Designing a nanobody against a ketosteroid isomerase-related protein

The target was a ketosteroid isomerase-related protein from Actinomycetes: MSSNVEIVRKMYSDLAEGNFDAIFEALAPDVEWAEPELEYLPYPGLTKGRDNVAAEVFAKIPGVYEKIEFIPEVLIDGGATVTVMGPATTKGPYGAAEHFRFAHVVRVEGGKVVRFDHFVDTHKIARTLSARPDSA

The starting nanobody, numbered sequentially like the target, was: EVQLLESGGGEVQPGGSLRLSCAASGFTVSEVMMHWYRQAPGKQREWVSTIFRKGLTFYAESVKGRFTISRDNAKNTLYLQMSSLRAEDTAVYYCARIQPGSNARLVWGQGTLVTVKP

The two are predicted to dock like this:
């Protein structure tokens, strides 16, 4: 396996352990991080710069979810581009856990992630996040 | 068992300063990502600031330049230094960390009330 595949694989074990410091260290300073914009998510659609990714994405994950799990079942070595697919689980604080398949497209240059694209089931994520406690 | 206890809240005039403390037990504050959240009356809890294990700090846009998150590892305590306080900063402030065995779910303290007079 190429060193790029192993760099990308490690990001998933770091996420499973809640080790956002290690994920941050894997990012290039000028990384581009693309997330879908959704109701109930405080993330921008595109975030530029790893400090901004830490503030706008990583720091806010615990306030949004109770559980996130992305299992890298398939890693496709495209040289500088690594494509990852596998099962995901997400759970909002009041919704049922949702299960879907994800894809990530990750570009690595000079041993650092320079671009990350996040492809998920936005309907299921919106569903688990939209539930609220009974206020009455 | 993880426990978090906030203190240092109180009344302050606009433009004033306060330092909030969060005494931690059951873990070492430098071993995990630590957060401050706040909840204004009638509003949802909102993220304020985060410090990573290696000491990098991040802030909500509304507090950037006015608030500073820090920790004292010897006292096992997290801090939020607040300055240039505004009426909209009035809230109960909570410290938090990820629950052991989770990568997302938070454990919260009881909170400490900050009131900035209008």
């Amino acid at each position: 396996m190429s060193s790029n595949v192993e760099i990308v694989r490690k990001m998933y074990s770091d996420l499973a352990e809640g080790n956002f410091d290690a994920i941050f260290e894997a990012l290039a300073p000028d990384v581009e991080w693309a997330e879908p914009e959704l109701e109930y998510l405080p993330y921008p659609g595109l975030t530029k710069g790893r400090d901004n990714v830490a503030a706008e994405v990583f720091a806010k994950i615990p306030g949004v979810y109770e559980k996130i799990e992305f299992i890298p079942e398939v890693l496709i070595d495209g040289g500088a581009t690594v494509t990852v697919m596998g099962p995901a689980t997400t759970k909002g604080p009041y919704g049922a856990a949702e299960h879907f398949r994800f894809a990530h497209v990750v570009r690595v240059e000079g041993g650092k992630v320079v671009r990350f694209d996040h492809f998920v089931d936005t309907h299921k994520i919106a569903r688990t996040l939209s539930a609220r406690p009974d206020s009455a | 068992e993880v426990q978090l206890l906030e203190s240092g809240g109180g009344e302050v005039q606009p433009g004033g300063s306060l330092r909030l403390s969060c005494a931690a037990s059951g873990f070492t504050v430098s071993e995990v990502m630590m957060h401050w959240y706040r909840q204004a009356p009638g509003k949802q809890r909102e993220w304020v600031s985060t410090i990573f294990r290696k000491g990098l700090t991040f802030y909500a846009e509304s507090v950037k330049g006015r608030f500073t998150i820090s920790r004292d590892n010897a006292k096992n305590t997290l801090y939020l230094q607040m300055s240039s306080l505004r009426a909209e900063d009035t809230a109960v402030y909570y410290c938090a960390r990820i629950q052991p065995g989770s990568n997302a779910r938070l454990v919260w303290g009881q909170g400490t009330l900050v009131t900035v007079k209008p």

All structures and binding effects here were predicted by computer, not measured experimentally.

The first candidate, S102A/L106T, came out far behind the starting design in the prediction. In the binder's CDR3 loop, Ser102 had hydrogen-bonded to the backbone of target Glu66, and Leu106 had rested on target Pro62. With that hydroxyl gone and the leucine replaced by something smaller and more polar, no reliable binding arrangement emerged.

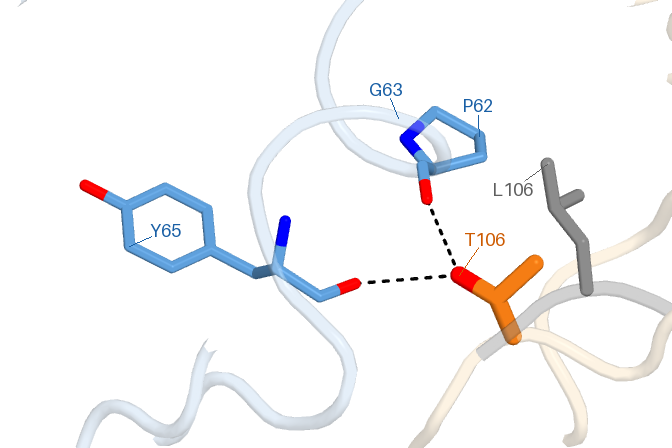
L106T is shown with the old side chain gray, the new one orange, and target Pro62, Gly63 and Tyr65 blue. These views use one predicted model apiece and draw its polar contacts as dashes; the text counts only contacts that most of the models share.

R53G/N103F also underperformed badly in silico. Binder Arg53, in CDR2, had formed a salt bridge with target Asp21, while Asn103, in CDR3, had hydrogen-bonded to the target backbone at Leu15 and Ile68. Neither replacement offered that side-chain chemistry, and the complex could not be modelled confidently.

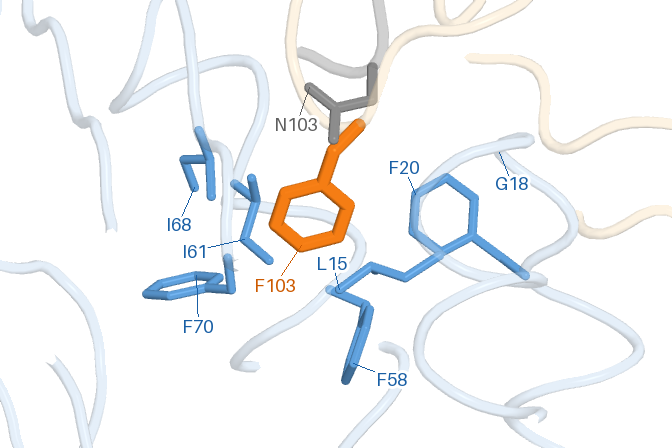
N103F is shown with target Leu15, Phe20 and Ile68.

N103S/A104S landed far behind in the prediction. Binder Ser103 kept the bond to target Ile68 but lost Leu15, and binder Ser104 made backbone hydrogen bonds where alanine had nestled against target Tyr65, Glu66 and Lys67. The binder's Arg53 salt bridge also disappeared. Position 104 may prefer a nonpolar group.

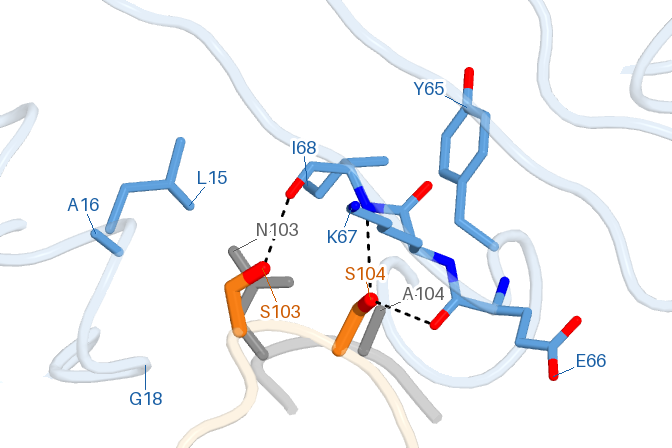
N103S/A104S appears beside target Leu15, Glu66, Lys67 and Ile68.

With F58M/N103I, the nanobody heavily underperformed in silico. Its CDR2 lost the ring lying against target Asp51, Ala54 and Ala55, its CDR3 lost the Asn103 amide, and its placement became too uncertain to describe new contacts.

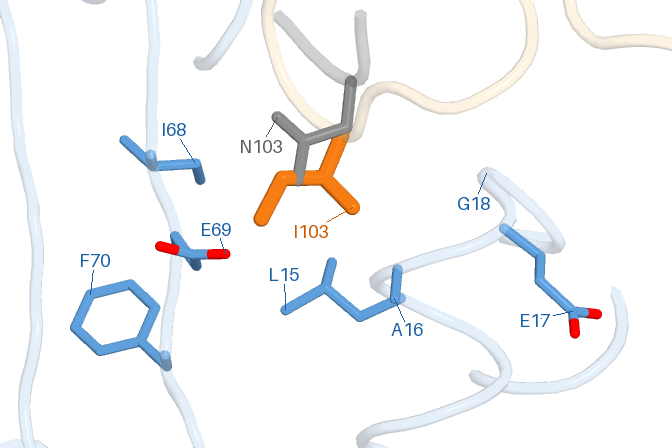
N103I is drawn with target Leu15, Ala16 and Ile68.

The prediction put M33Y/N103M far behind as well. Binder Met33, in CDR1, had touched target Phe20. A bulkier residue there or the missing amide at binder position 103 could have been responsible, but there was no dependable model to inspect.

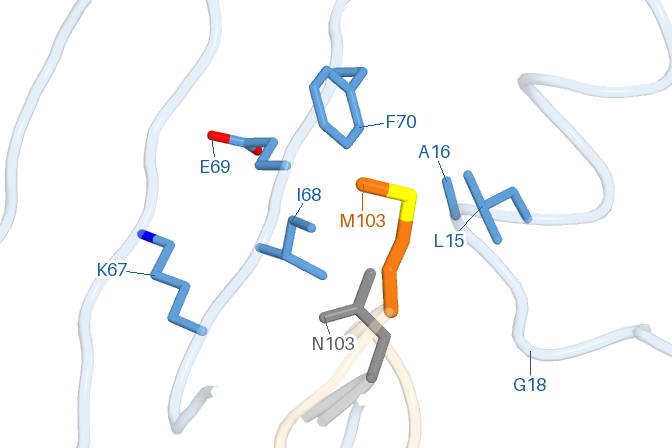
Target Leu15, Ala16 and Ile68 accompany N103M.

F52I/R105Q underperformed by a wide margin in silico. In CDR2, Ile52 still reached target Asp21 and Phe24 but lost the ring's contacts with target Ala54 and Phe58. In CDR3, neutral Gln105 stayed against target Glu66 without the former salt bridge or backbone hydrogen bond. Either loss could have mattered.

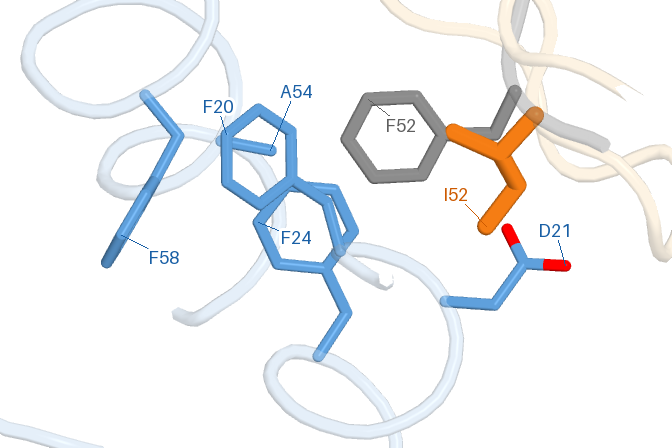
F52I is shown near target Phe24, Ala54 and Phe58.

Next, N103I/R105K came out far behind in the prediction. Binder Ile103 lay against target Leu15 and Ile68, but its hydrocarbon side chain could not hydrogen-bond to their backbone. Binder Lys105 kept the positive charge yet made no salt bridge with target Glu66, suggesting that arginine's reach mattered.

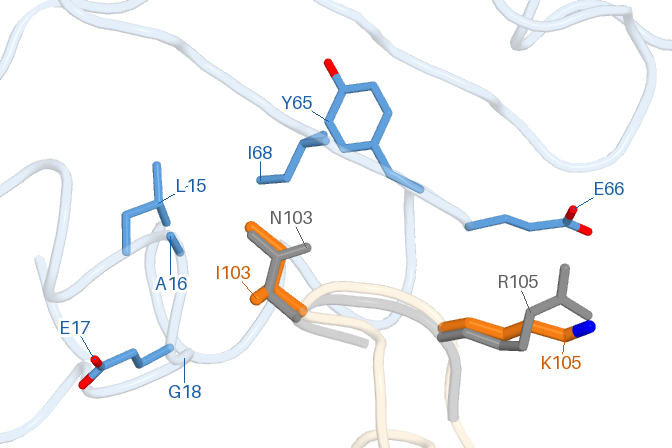
N103I/R105K appears with target Leu15, Glu66 and Ile68.

T50S/L106I underperformed severely in silico. Lacking threonine's methyl group, Ser50 in CDR2 only grazed target Ala59, while binder Ile106 still met target Pro62. Such modest differences did not fully explain so large a drop.

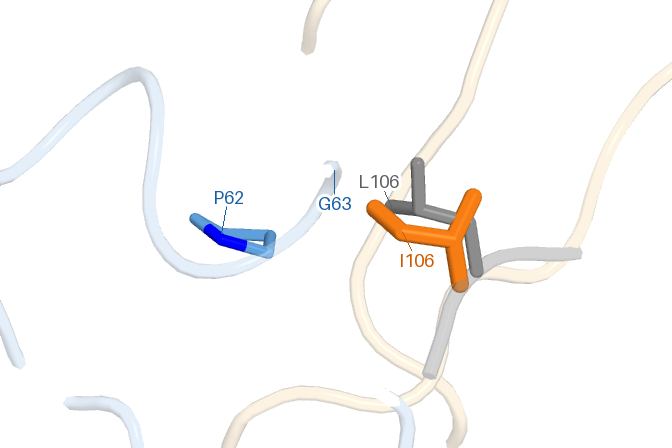
L106I is drawn beside target Pro62 and Gly63.

R53A/I98M came out behind in the prediction, leaving the starting design as the incumbent. Binder Ala53 kept a backbone hydrogen bond to target Asp21 but gave up the salt bridge and the bond to target Asn19. Met98, in CDR3, preserved contact with target Phe20 and Pro62, so the visible losses lay at the arginine's position.

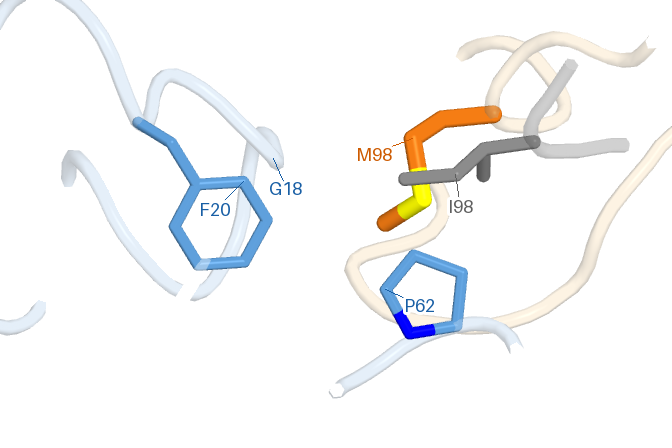
I98M is shown with target Gly18, Phe20 and Pro62.

E31H/A104V outperformed the incumbent in silico and replaced it. Position 31, in CDR1, had no lasting contact with the target before or after. Binder Val104 kept alanine's neighbours and extended to target Ile68, although the backbone bonds from binder Lys54 and Arg105 were lost. Fuller hydrophobic packing was a plausible explanation, but neither change was tested alone.

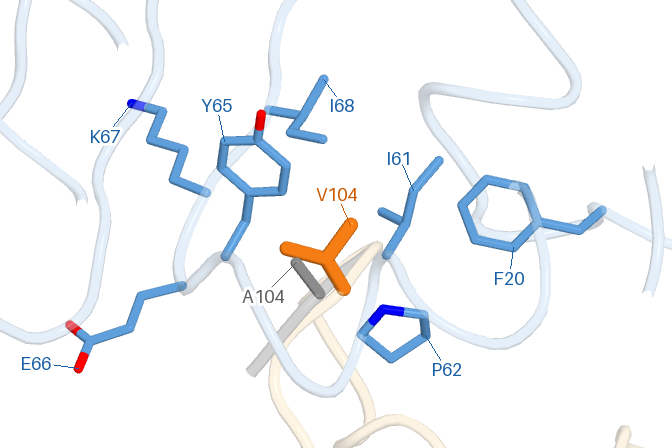
A104V appears among target Tyr65, Glu66, Lys67 and Ile68.

On that background, M33D/F58P came out ahead in the prediction and was carried forward. Binder Pro58 touched target Ala55 in place of Phe24, Asp51 and Ala54. Binder Asp33 traded methionine's packing for a like charge near target Asp21, which also lost its salt bridge to binder Arg53. Those contacts did not explain the gain, but binder Phe52 now met target Phe20 and Ala59, perhaps reflecting a better overall seating.

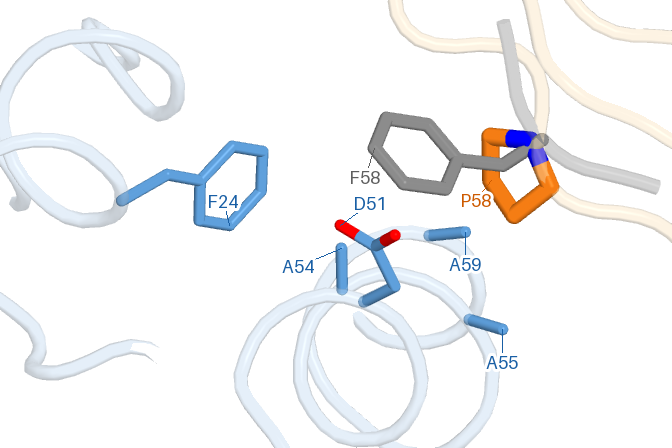
F58P is drawn with target Asp51, Ala54 and Ala55.

P58A/I98V outperformed that design in silico and became the incumbent. Binder Ala58 still touched target Ala55, and binder Val98 still touched target Pro62, while binder Thr50 regained its contact with target Ala59. The smaller residues may have let the nanobody settle against the target's helical surface.

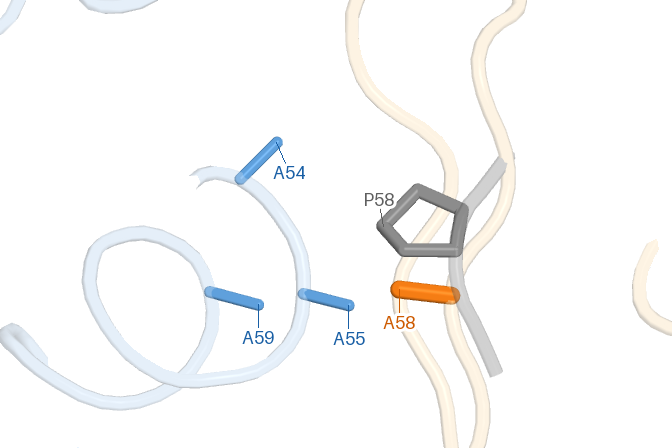
Target Ala54, Ala55 and Ala59 are shown beside P58A.

R53N/L106Y fell far behind the new incumbent in the prediction. Binder Asn53 hydrogen-bonded to target Asp21, whereas arginine had reached the backbone of target Gly18. Binder Tyr106 spread from target Pro62 onto Gly63, while binder Thr50 and Val104 lost target Ala59 and Ile61, respectively. The larger ring may have disturbed the fit.

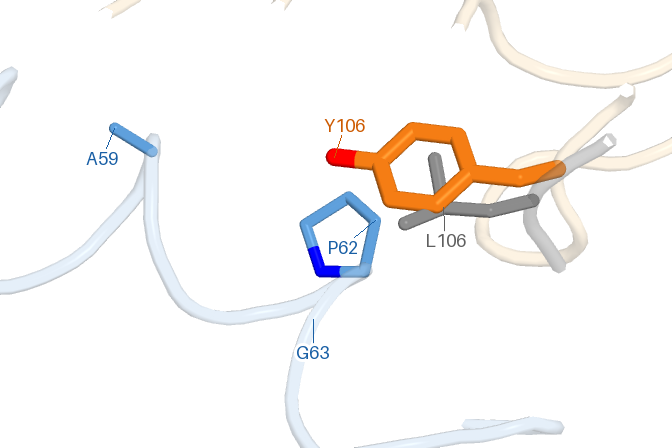
L106Y appears with target Ala59, Pro62 and Gly63.

In silico, F52M/S102N underperformed the incumbent. Binder Met52 lost the ring's contact with target Phe20, and binder Asn102 found no steady partner where serine had brushed target Glu66. Binder Arg53 left target Gly18 and recovered its salt bridge with target Asp21, which evidently was not enough to compensate.

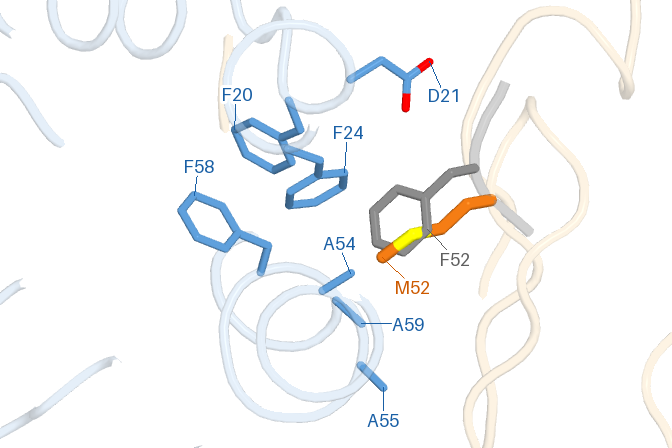
F52M is shown among target Phe20, Phe24, Ala54 and Ala59.

The prediction placed F52L/L56F far behind. In CDR2, Phe56 made fuller contact with target Asp51 and Ala54, but Leu52 lost target Phe20, Phe24, Ala54 and Ala59 and merely skimmed Asp21. Being hydrophobic seemed insufficient there without a broad, flat ring.

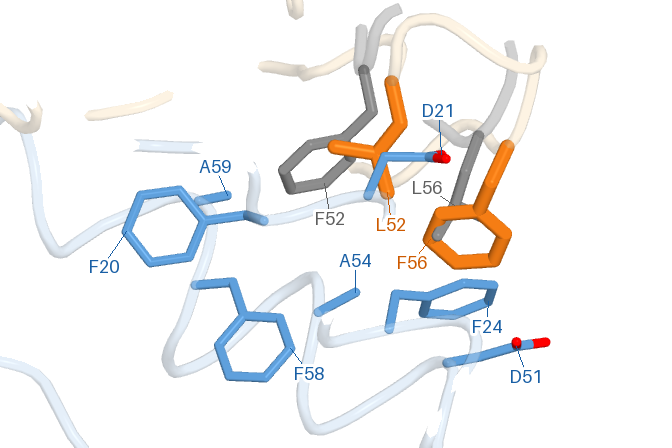
F52L/L56F is drawn with target Phe20, Phe24, Asp51 and Ala54.

F52Y/V104F came out about level in the prediction, and the incumbent stayed. Binder Tyr52 retained most of the ring's packing and added hydrogen bonds to the target backbone at Ala54 and Ala59. Binder Phe104 reached target Phe20 and Pro62 but left Tyr65 and Lys67, and binder Asn103 lost its bond to target Leu15. Gains and losses may have cancelled.

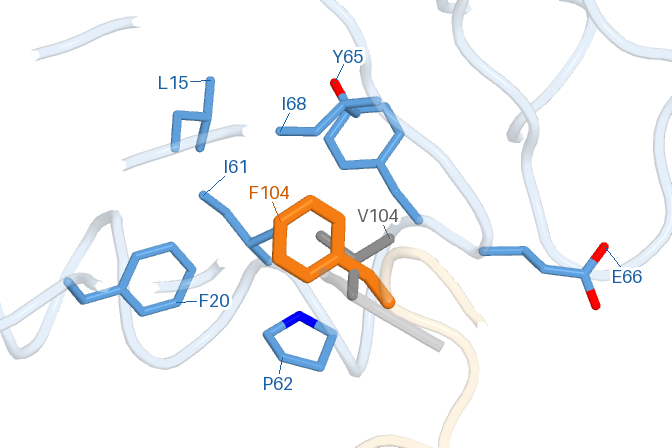
V104F appears among target Phe20, Ile61, Pro62 and Ile68.

R53F/V98I underperformed in silico. Binder Phe53 leaned on target Asp21 but could not supply arginine's hydrogen bond to target Gly18, while the restored binder Ile98 touched target Pro62 as valine had. The lost bond, the added bulk or both may have been costly.

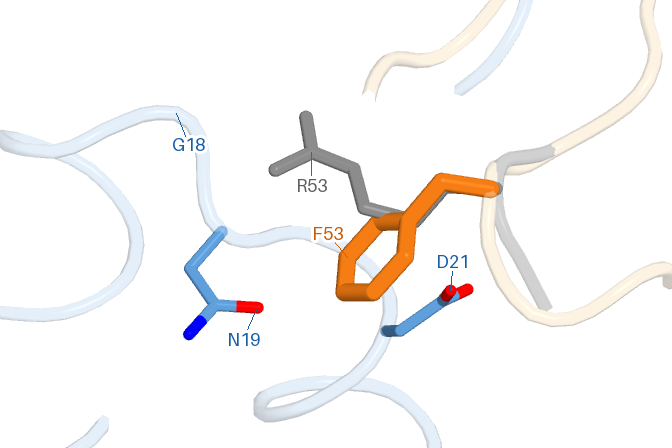
R53F is shown with target Gly18, Asn19 and Asp21.

The best design overall carried E31H/M33D/F58A/I98V/A104V and came out far ahead of the start in the prediction, with a confidently modelled interface. Its sequence was: EVQLLESGGGEVQPGGSLRLSCAASGFTVSHVDMHWYRQAPGKQREWVSTIFRKGLTAYAESVKGRFTISRDNAKNTLYLQMSSLRAEDTAVYYCARVQPGSNVRLVWGQGTLVTVKP

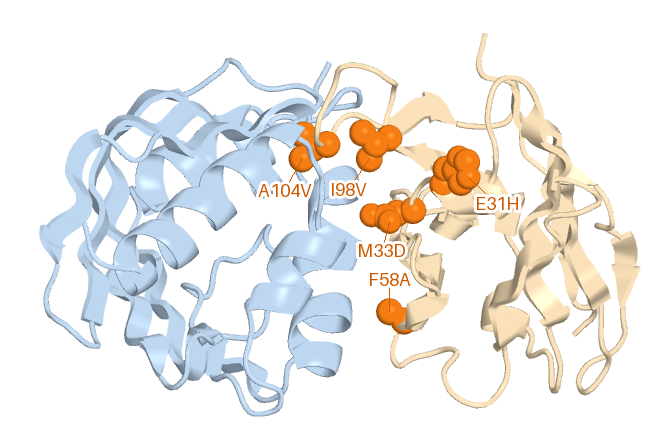
The final complex is shown with the target pale blue, the binder pale orange and the side chains that differ from the start as orange spheres.

So what did this target want? Because changes came in pairs, the preferences at single positions remain inferences. The predictions favored an aromatic ring at binder position 52, against target Phe20, Phe24 and Ala59, and a hydrophobic residue such as valine at binder position 104, beside target Ile61 and Ile68. They favored keeping binder Asn103 and Arg53 for hydrogen bonds to the target backbone, and binder Arg105 for its salt bridge with target Glu66.

Along the target's helical stretch from Ala55 to Gly63, the predictions favored the binder's compact Ala58 and Val98 alongside Thr50 and Leu106, with framework Tyr37 and Trp47 making contacts that were never tested by substitution. On the binder, they argued against removing the ring at 52, replacing Asn103 or the arginines at 53 and 105, putting serine at 104, or reshaping Leu106, even with a residue as similar as isoleucine.